Biochemist: The target is a polyketide cyclase from Pseudonocardiaceae.

Target sequence: MNRYRFRSLWTVRAAAGDVFDVVTDPGTYPLWWPDIHGVGRIDDDTAEVVCRSVLPYALTFRMHRAEQDLDRGRMMIGMTGDLEGFCRSTVVPGRRTVTLEITQDVIVNKPLLRALAPVARPVFRANHAAMMWRGQRGLRGFLKH

Starting binder: SREEELRRIFAEALEAMMRSDDDEEVEEIFERLKEETGLPAMEARRRLLEAFLRAARERRRNQ

Here is the predicted structure of the unmutated complex.
Amino acid sequence: MNRYRFRSLWTVRAAAGDVFDVVTDPGTYPLWWPDIHGVGRIDDDTAEVVCRSVLPYALTFRMHRAEQDLDRGRMMIGMTGDLEGFCRSTVVPGRRTVTLEITQDVIVNKPLLRALAPVARPVFRANHAAMMWRGQRGLRGFLKH
Amino acid sequence: SREEELRRIFAEALEAMMRSDDDEEVEEIFERLKEETGLPAMEARRRLLEAFLRAARERRRNQ
Repeated sequence: MNRYRFRSLWTVRAAAGDVFDVVTDPGTYPLWWPDIHGVGRIDDDTAEVVCRSVLPYALTFRMHRAEQDLDRGRMMIGMTGDLEGFCRSTVVPGRRTVTLEITQDVIVNKPLLRALAPVARPVFRANHAAMMWRGQRGLRGFLKH
Repeated sequence: SREEELRRIFAEALEAMMRSDDDEEVEEIFERLKEETGLPAMEARRRLLEAFLRAARERRRNQ
């Protein structure tokens, strides 16, 4: 009930290396991803993220670099805190566009959201989709020229 | 009216739940909601969701 699996495909007209560099640097997220309000560096592989959407709550969680393979365009981030689980991404090059394949498997640890889940799961899924749409749009804008 | 009273009760409970990081505390608030209102669990959850969405709309209007 409190576990969610998401899959997203982002497309961006940019070099695969540029997409990889931006997506693997959480410090840039507040610059292009409206729902990411703050990112604080903990160490070379760990950052704390504050995420807010249109819903009246904030999620604070740490992201930890679990895998980063530039040659294969793969990255995996572990999460702890208000979100627990992982996010896996692959950058797939194309002729004019790059596809960023994103899968997320998370447990929501916020007590209110756990209490609402029996009736609110579709709302939370729709909210996640909206946040991802805004992220794709933001990344496209950030990488233009 | 009964509906206005219920909206107030659930908005108050929502505020308390939003401040909590403790599942046990949130569960206690929810159990109290069911006892005070006499509502079945799923109806109480639906009304809590309604309060949540109302808060979201008010937050957007104020930003």

Structural biologist: Every structure and binding outcome here comes from computation rather than experiment.

Biochemist: With R45->E, L49->F and L53->V, does the binder become less sticky?

Structural biologist: Yes, far less, by prediction, with no reliable placement on the target. All three sit in helix 3. Originally, R45 hydrogen-bonds to the target's A115 backbone and lies against P118 and V119, L49 meets V119 and A120, and L53 only grazes the target. Glutamate cannot donate that hydrogen bond, which may contribute. The starting binder remains the working design.

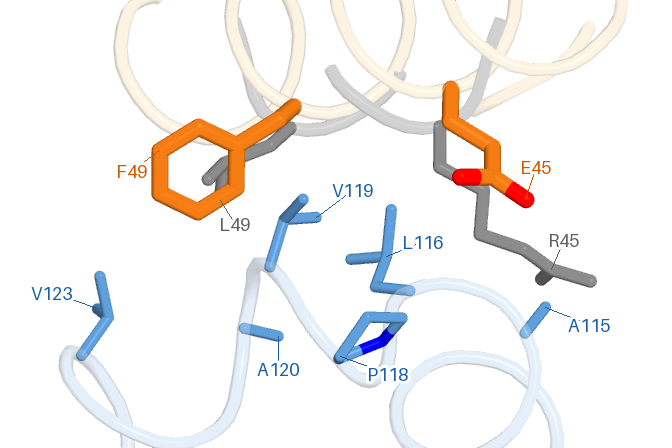
R45->E and L49->F near target A115, P118, V119 and A120, with old side chains gray, new ones orange and target residues blue. In every panel, a dashed line is a polar contact in that particular model; a bond that most other predictions lack is treated as absent in the text.

Biochemist: What happens to binding with M17->A?

Structural biologist: It is predicted to deteriorate. M17, in helix 1, rests against target L112, which alanine hardly reaches, and binder F52 also loses target F124. That exposed leucine apparently needs a longer nonpolar partner.

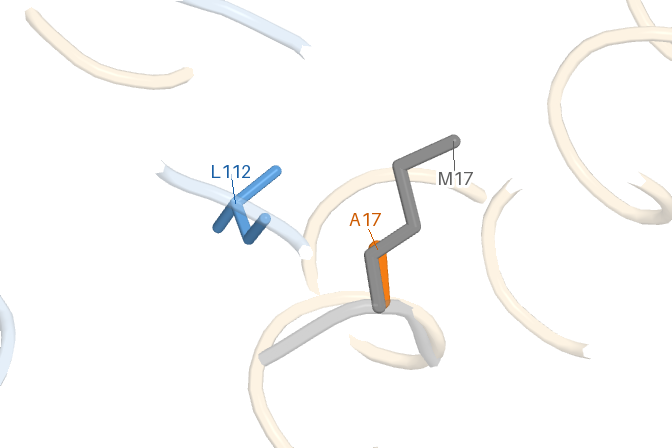
M17->A beside target L112.

Biochemist: After P40->T, does the binder attach better?

Structural biologist: No, about as before in the prediction. Neither residue at this loop position makes lasting contact with the target. We keep proline.

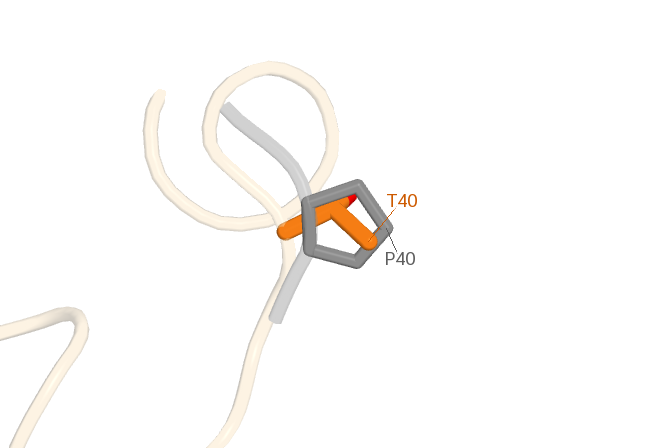
P40->T, with no target residue close enough to show.

Biochemist: Suppose we introduce M18->S, R45->Y and F52->Y. What happens?

Structural biologist: Predicted binding weakens sharply, leaving no trustworthy bound structure. In the working design, M18 in helix 1 touches target P56 and L112, while F52 in helix 3 nestles among target L55, P56, Y57, L112, L113, L116 and F124. Hydroxyls may suit these greasy surroundings poorly, but R45 is replaced too.

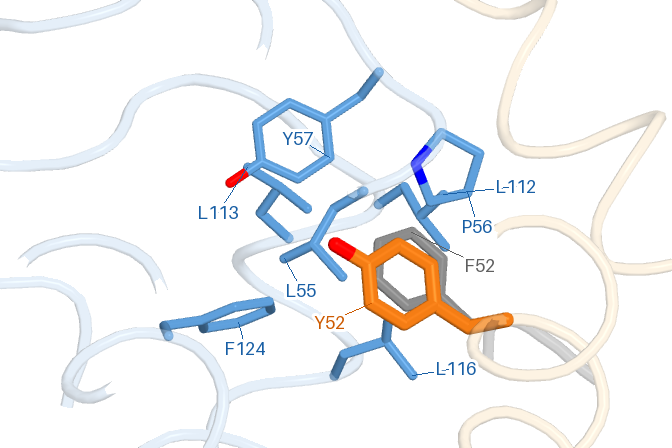
F52->Y laid onto the earlier pose, among target P56, Y57, L112 and F124.

Biochemist: Is the mutant with S20->A, L49->F and A56->F less sticky?

Structural biologist: Yes, it is expected to be. Loop position 20 skims target P111 either way. F49 adds target L116 and V123, while F56 in helix 3 trades target L55 and P56 for V54. Elsewhere, binder F30 gains target A115, but binder D21 loses its salt bridge to K110, D23 leaves P111 and M42 leaves V119. The bulkier rings may shift the binder away from useful contacts.

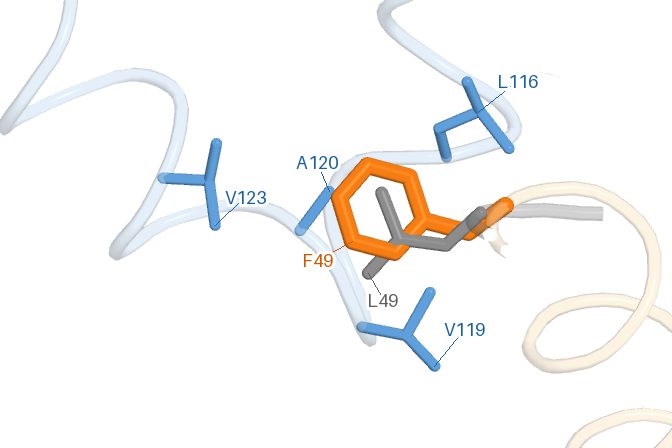
L49->F beside target L116, V119, A120 and V123.

Biochemist: How does binding respond to M42->L, R46->Q and L49->M?

Structural biologist: It deteriorates greatly in the model. Along helix 3, L42 nearly loses target V119, Q46 settles against it, and M49 adds target L116 and V123. These contacts don't explain so large a drop.

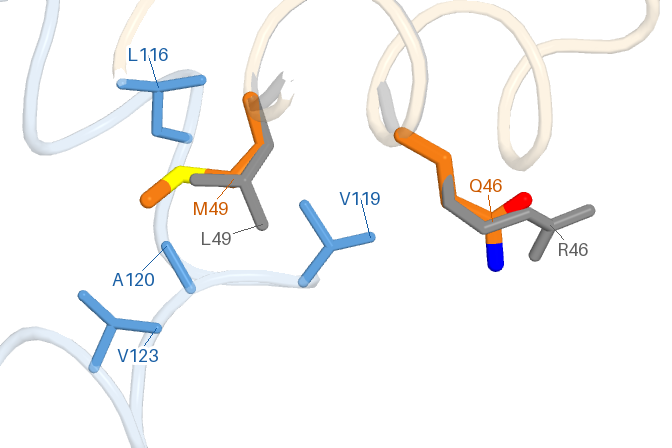
L49->M and R46->Q near target L116, V119, A120 and V123.

Biochemist: Does it attach better with D23->L, F52->R and L53->A?

Structural biologist: No, far less well by prediction, and its position becomes uncertain. D23, in helix 2, normally touches target P111 and forms a salt bridge with R114. Leucine cannot pair that way, and arginine at binder position 52 would bring charge into a hydrophobic patch. Either could be costly.

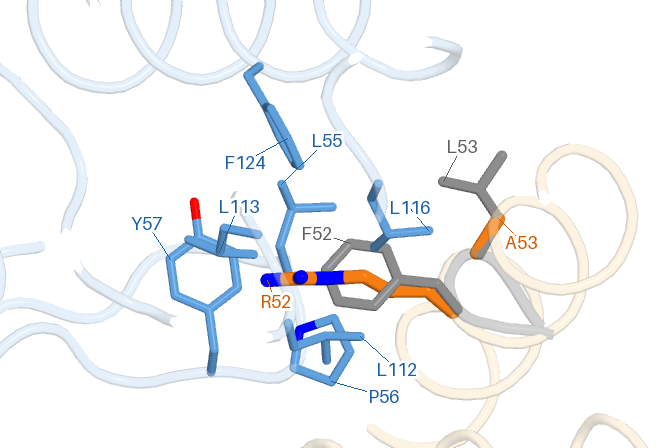
F52->R and L53->A laid onto the earlier pose, near target L55, P56, L116 and F124.

Biochemist: Suppose the mutations are L14->F, A56->M and R60->Q?

Structural biologist: Computed binding weakens greatly. In helix 1, F14 keeps leucine's contact with target L112 and adds P56. In helix 3, M56 trades target P56 for V54, and Q60 still meets V54. Binder F52 loses target L112, so crowding is possible, though no single cause stands out.

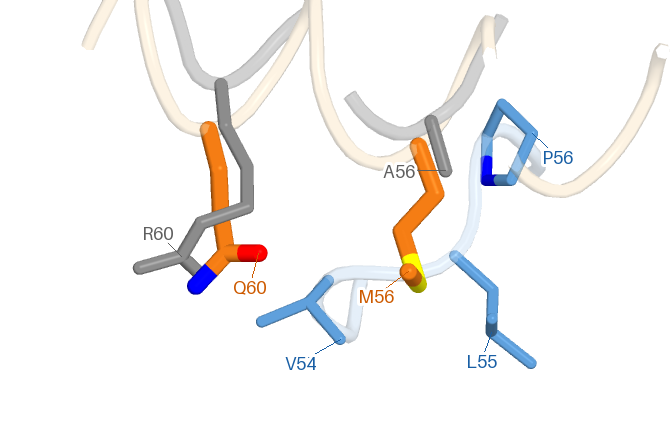
A56->M and R60->Q beside target V54, L55 and P56.

Biochemist: Does F52->L make the binder less sticky?

Structural biologist: No, it is predicted to become stickier. Of phenylalanine's broad patch, leucine retains only target P56 and Y57. Binder L49 gains target V123, while binder A56 loses P56 and R60 loses V54. The shrinking contacts don't explain the gain, though a smaller side chain may let helix 3 sit more comfortably. This mutant becomes the working design.

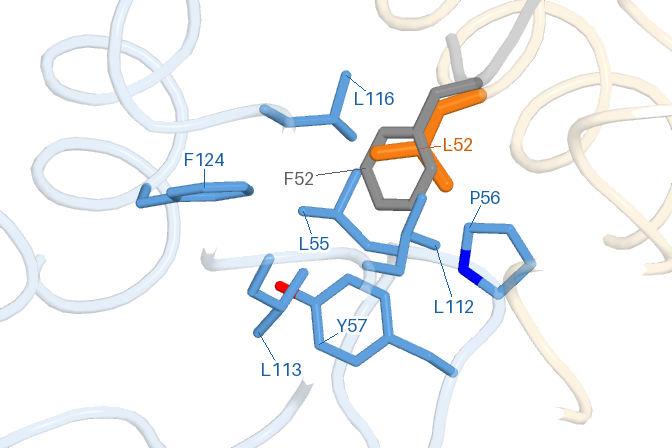
F52->L amid target P56, Y57, L112, L116 and F124.

Biochemist: What happens when that design carries D21->L?

Structural biologist: Predicted binding falls steeply, and no convincing complex forms. D21, in the loop after helix 1, makes a salt bridge with target K110, despite lying near the like-charged target D82. Leucine removes both interactions, so I infer that the bridge, or aspartate's shaping of the loop, outweighs the repulsion.

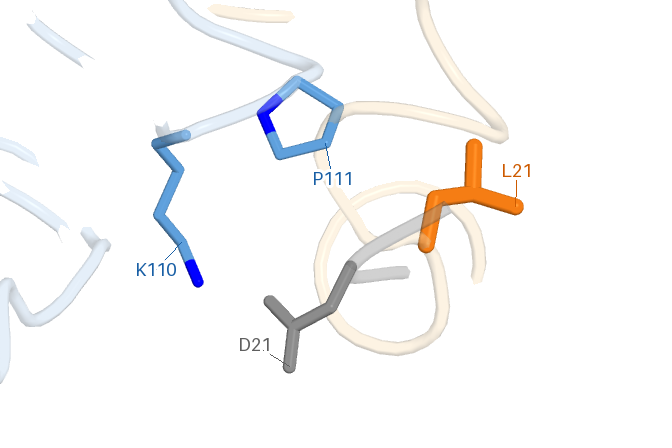
D21->L laid onto the earlier pose, near target K110 and P111.

Biochemist: After R46->E, L48->E and R59->P, does it attach better?

Structural biologist: No, the model has it attaching far less well, without a dependable pose. In the working design's helix 3, R46 grazes target V119, L48 covers L116, and R59 touches target R52 and P56 while hydrogen-bonding to the S53 and V54 backbone. Glutamate would put charge against L116, and proline would remove those bonds and could distort the helix.

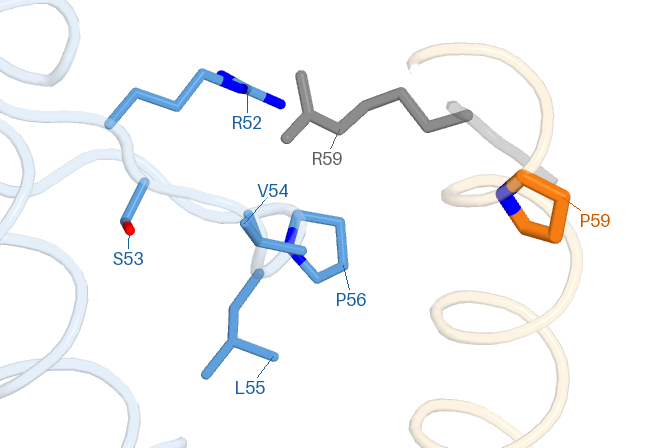
R59->P laid onto the earlier pose, beside target R52, S53, V54 and P56.

Biochemist: Suppose we introduce M18->Y, R45->F and L49->M?

Structural biologist: Binding is expected to weaken drastically, with no clear docking position. Phenylalanine cannot make R45's hydrogen bond to target A115, and tyrosine might crowd target P56 and L112. Neither effect can be separated from changing L49.

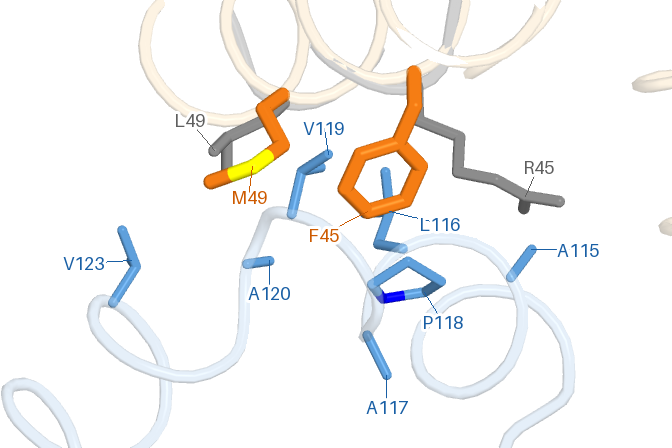
R45->F and L49->M laid onto the earlier pose, near target A115, P118, V119 and V123.

Biochemist: With L14->Y, D22->Q and L53->N, is it less sticky?

Structural biologist: Yes, far less in the prediction. Y14 still meets target L112, loop position 22 still skims P111, and N53 loses leucine's faint contacts with target L55 and V123. Binder M18 moves from target P56 to Y57, A56 regains P56, L49 loses V123, and D21 leaves D82. These mixed shifts don't account for the size of the loss.

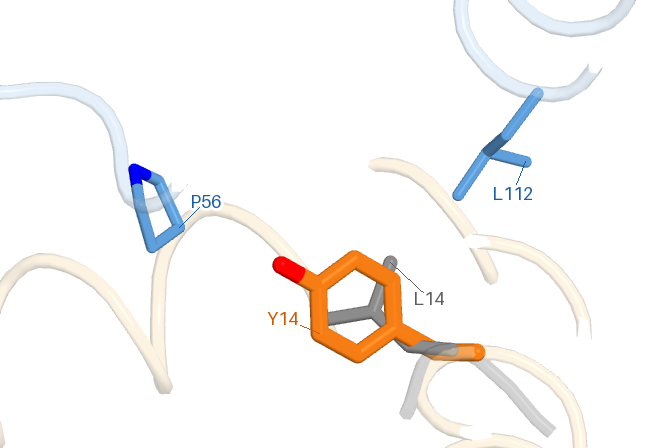
L14->Y near target P56 and L112.

Biochemist: What do L14->K, M42->L and L49->Y do to binding?

Structural biologist: It deteriorates severely by prediction, and the binder cannot be placed with confidence. Lysine would bring charge to target L112, and tyrosine a bulky polar ring to V119 and A120. Both look ill-suited to nonpolar surfaces, and M42's fit against target V119 may suffer too.

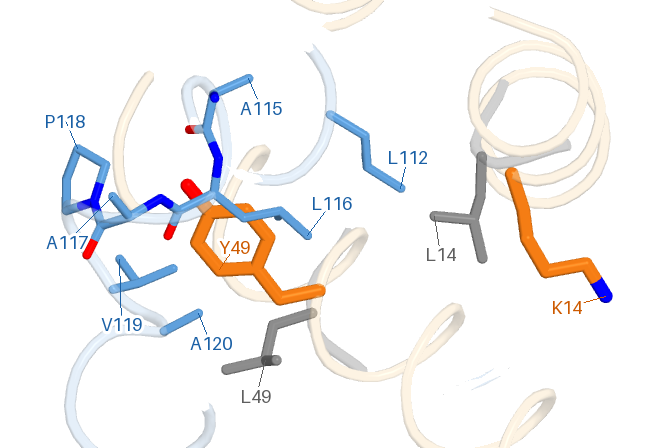
L49->Y and L14->K laid onto the earlier pose, near target L112, V119 and A120.

Biochemist: Does the mutant with L14->K, L48->W and R59->K attach better?

Structural biologist: No, modelled attachment is far poorer, with no credible pose. Besides the charge near target L112, tryptophan may be too large against L116. Lysine at 59 keeps arginine's charge but has fewer hydrogen-bond donors for the target backbone.

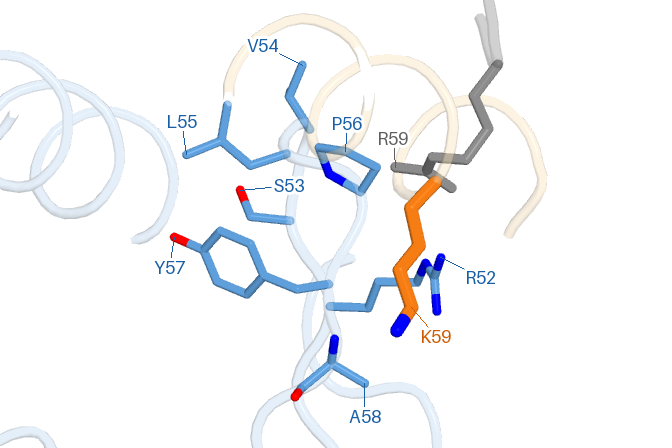
R59->K laid onto the earlier pose, beside target R52, S53, V54 and P56.

Biochemist: Suppose we introduce M18->I, A55->L and A56->G?

Structural biologist: Predicted binding improves. I18 keeps target P56 and trades L112 for Y57. In helix 3, the binder's new L55 touches target P56, as alanine did, while G56 gives up target L55 and only brushes V54 and P56. The set may cradle the target's proline better, though no mutation can take sole credit. All three join the working design.

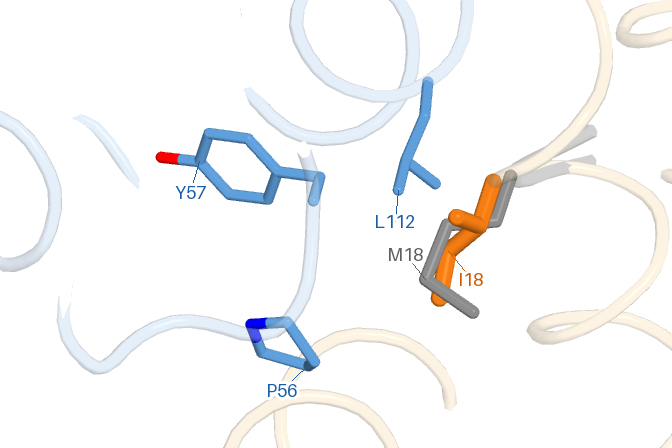
M18->I near target P56, Y57 and L112.

Biochemist: Does E27->A make it less sticky?

Structural biologist: No, it is predicted to be about equally sticky. This helix 2 position has no persistent target contact with either side chain, so glutamate stays.

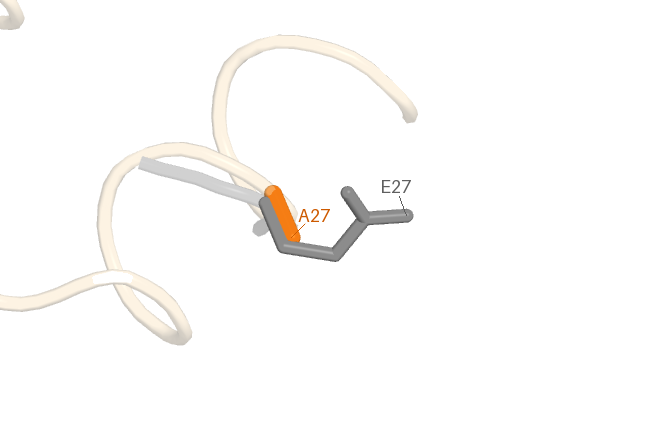
E27->A, with no target residue near enough to show.

Biochemist: Which design is best overall?

Structural biologist: The one carrying M18->I, F52->L, A55->L and A56->G. It is predicted to bind far better than the starting binder, with a confidently modelled interface.

Final binder: SREEELRRIFAEALEAMIRSDDDEEVEEIFERLKEETGLPAMEARRRLLEALLRLGRERRRNQ

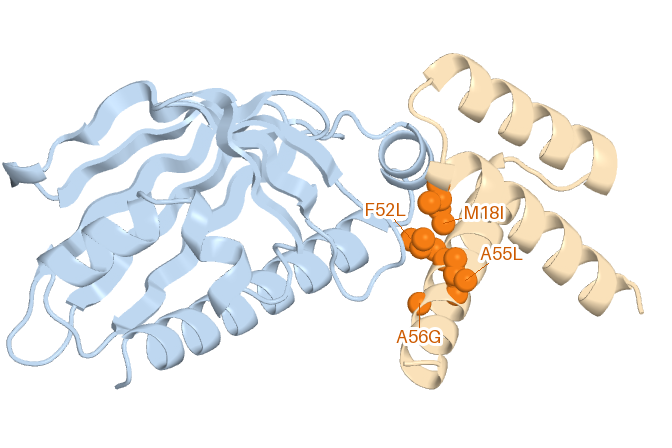
The final complex, with the target pale blue, the binder pale orange and side chains that differ from the start as orange spheres.

Biochemist: What does this target want from a binder?

Structural biologist: The predictions favor medium-sized nonpolar side chains on its hydrophobic patches. Binder L14 and M17 cover target L112, V26 meets P111, L48 meets L116, and M42 and L49 lie against V119, with L49 also reaching A120 and V123. Binder I18, L52 and L55 gather around target P56, alongside R59 and a small residue at 56.

Around these, they favor keeping the polar anchors: binder D21 with target K110, D23 with R114, and R45 with the A115 backbone. Single mutations support a long side chain at 17, aspartate at 21 and leucine over phenylalanine at 52, while the tested changes at 27 and 40 matter little.

They disfavor mutants that put charge against the nonpolar patches or add bulk at 14, 49 or 56, although that evidence comes from combined mutations. In these models, extra contacts alone do not make a better binder.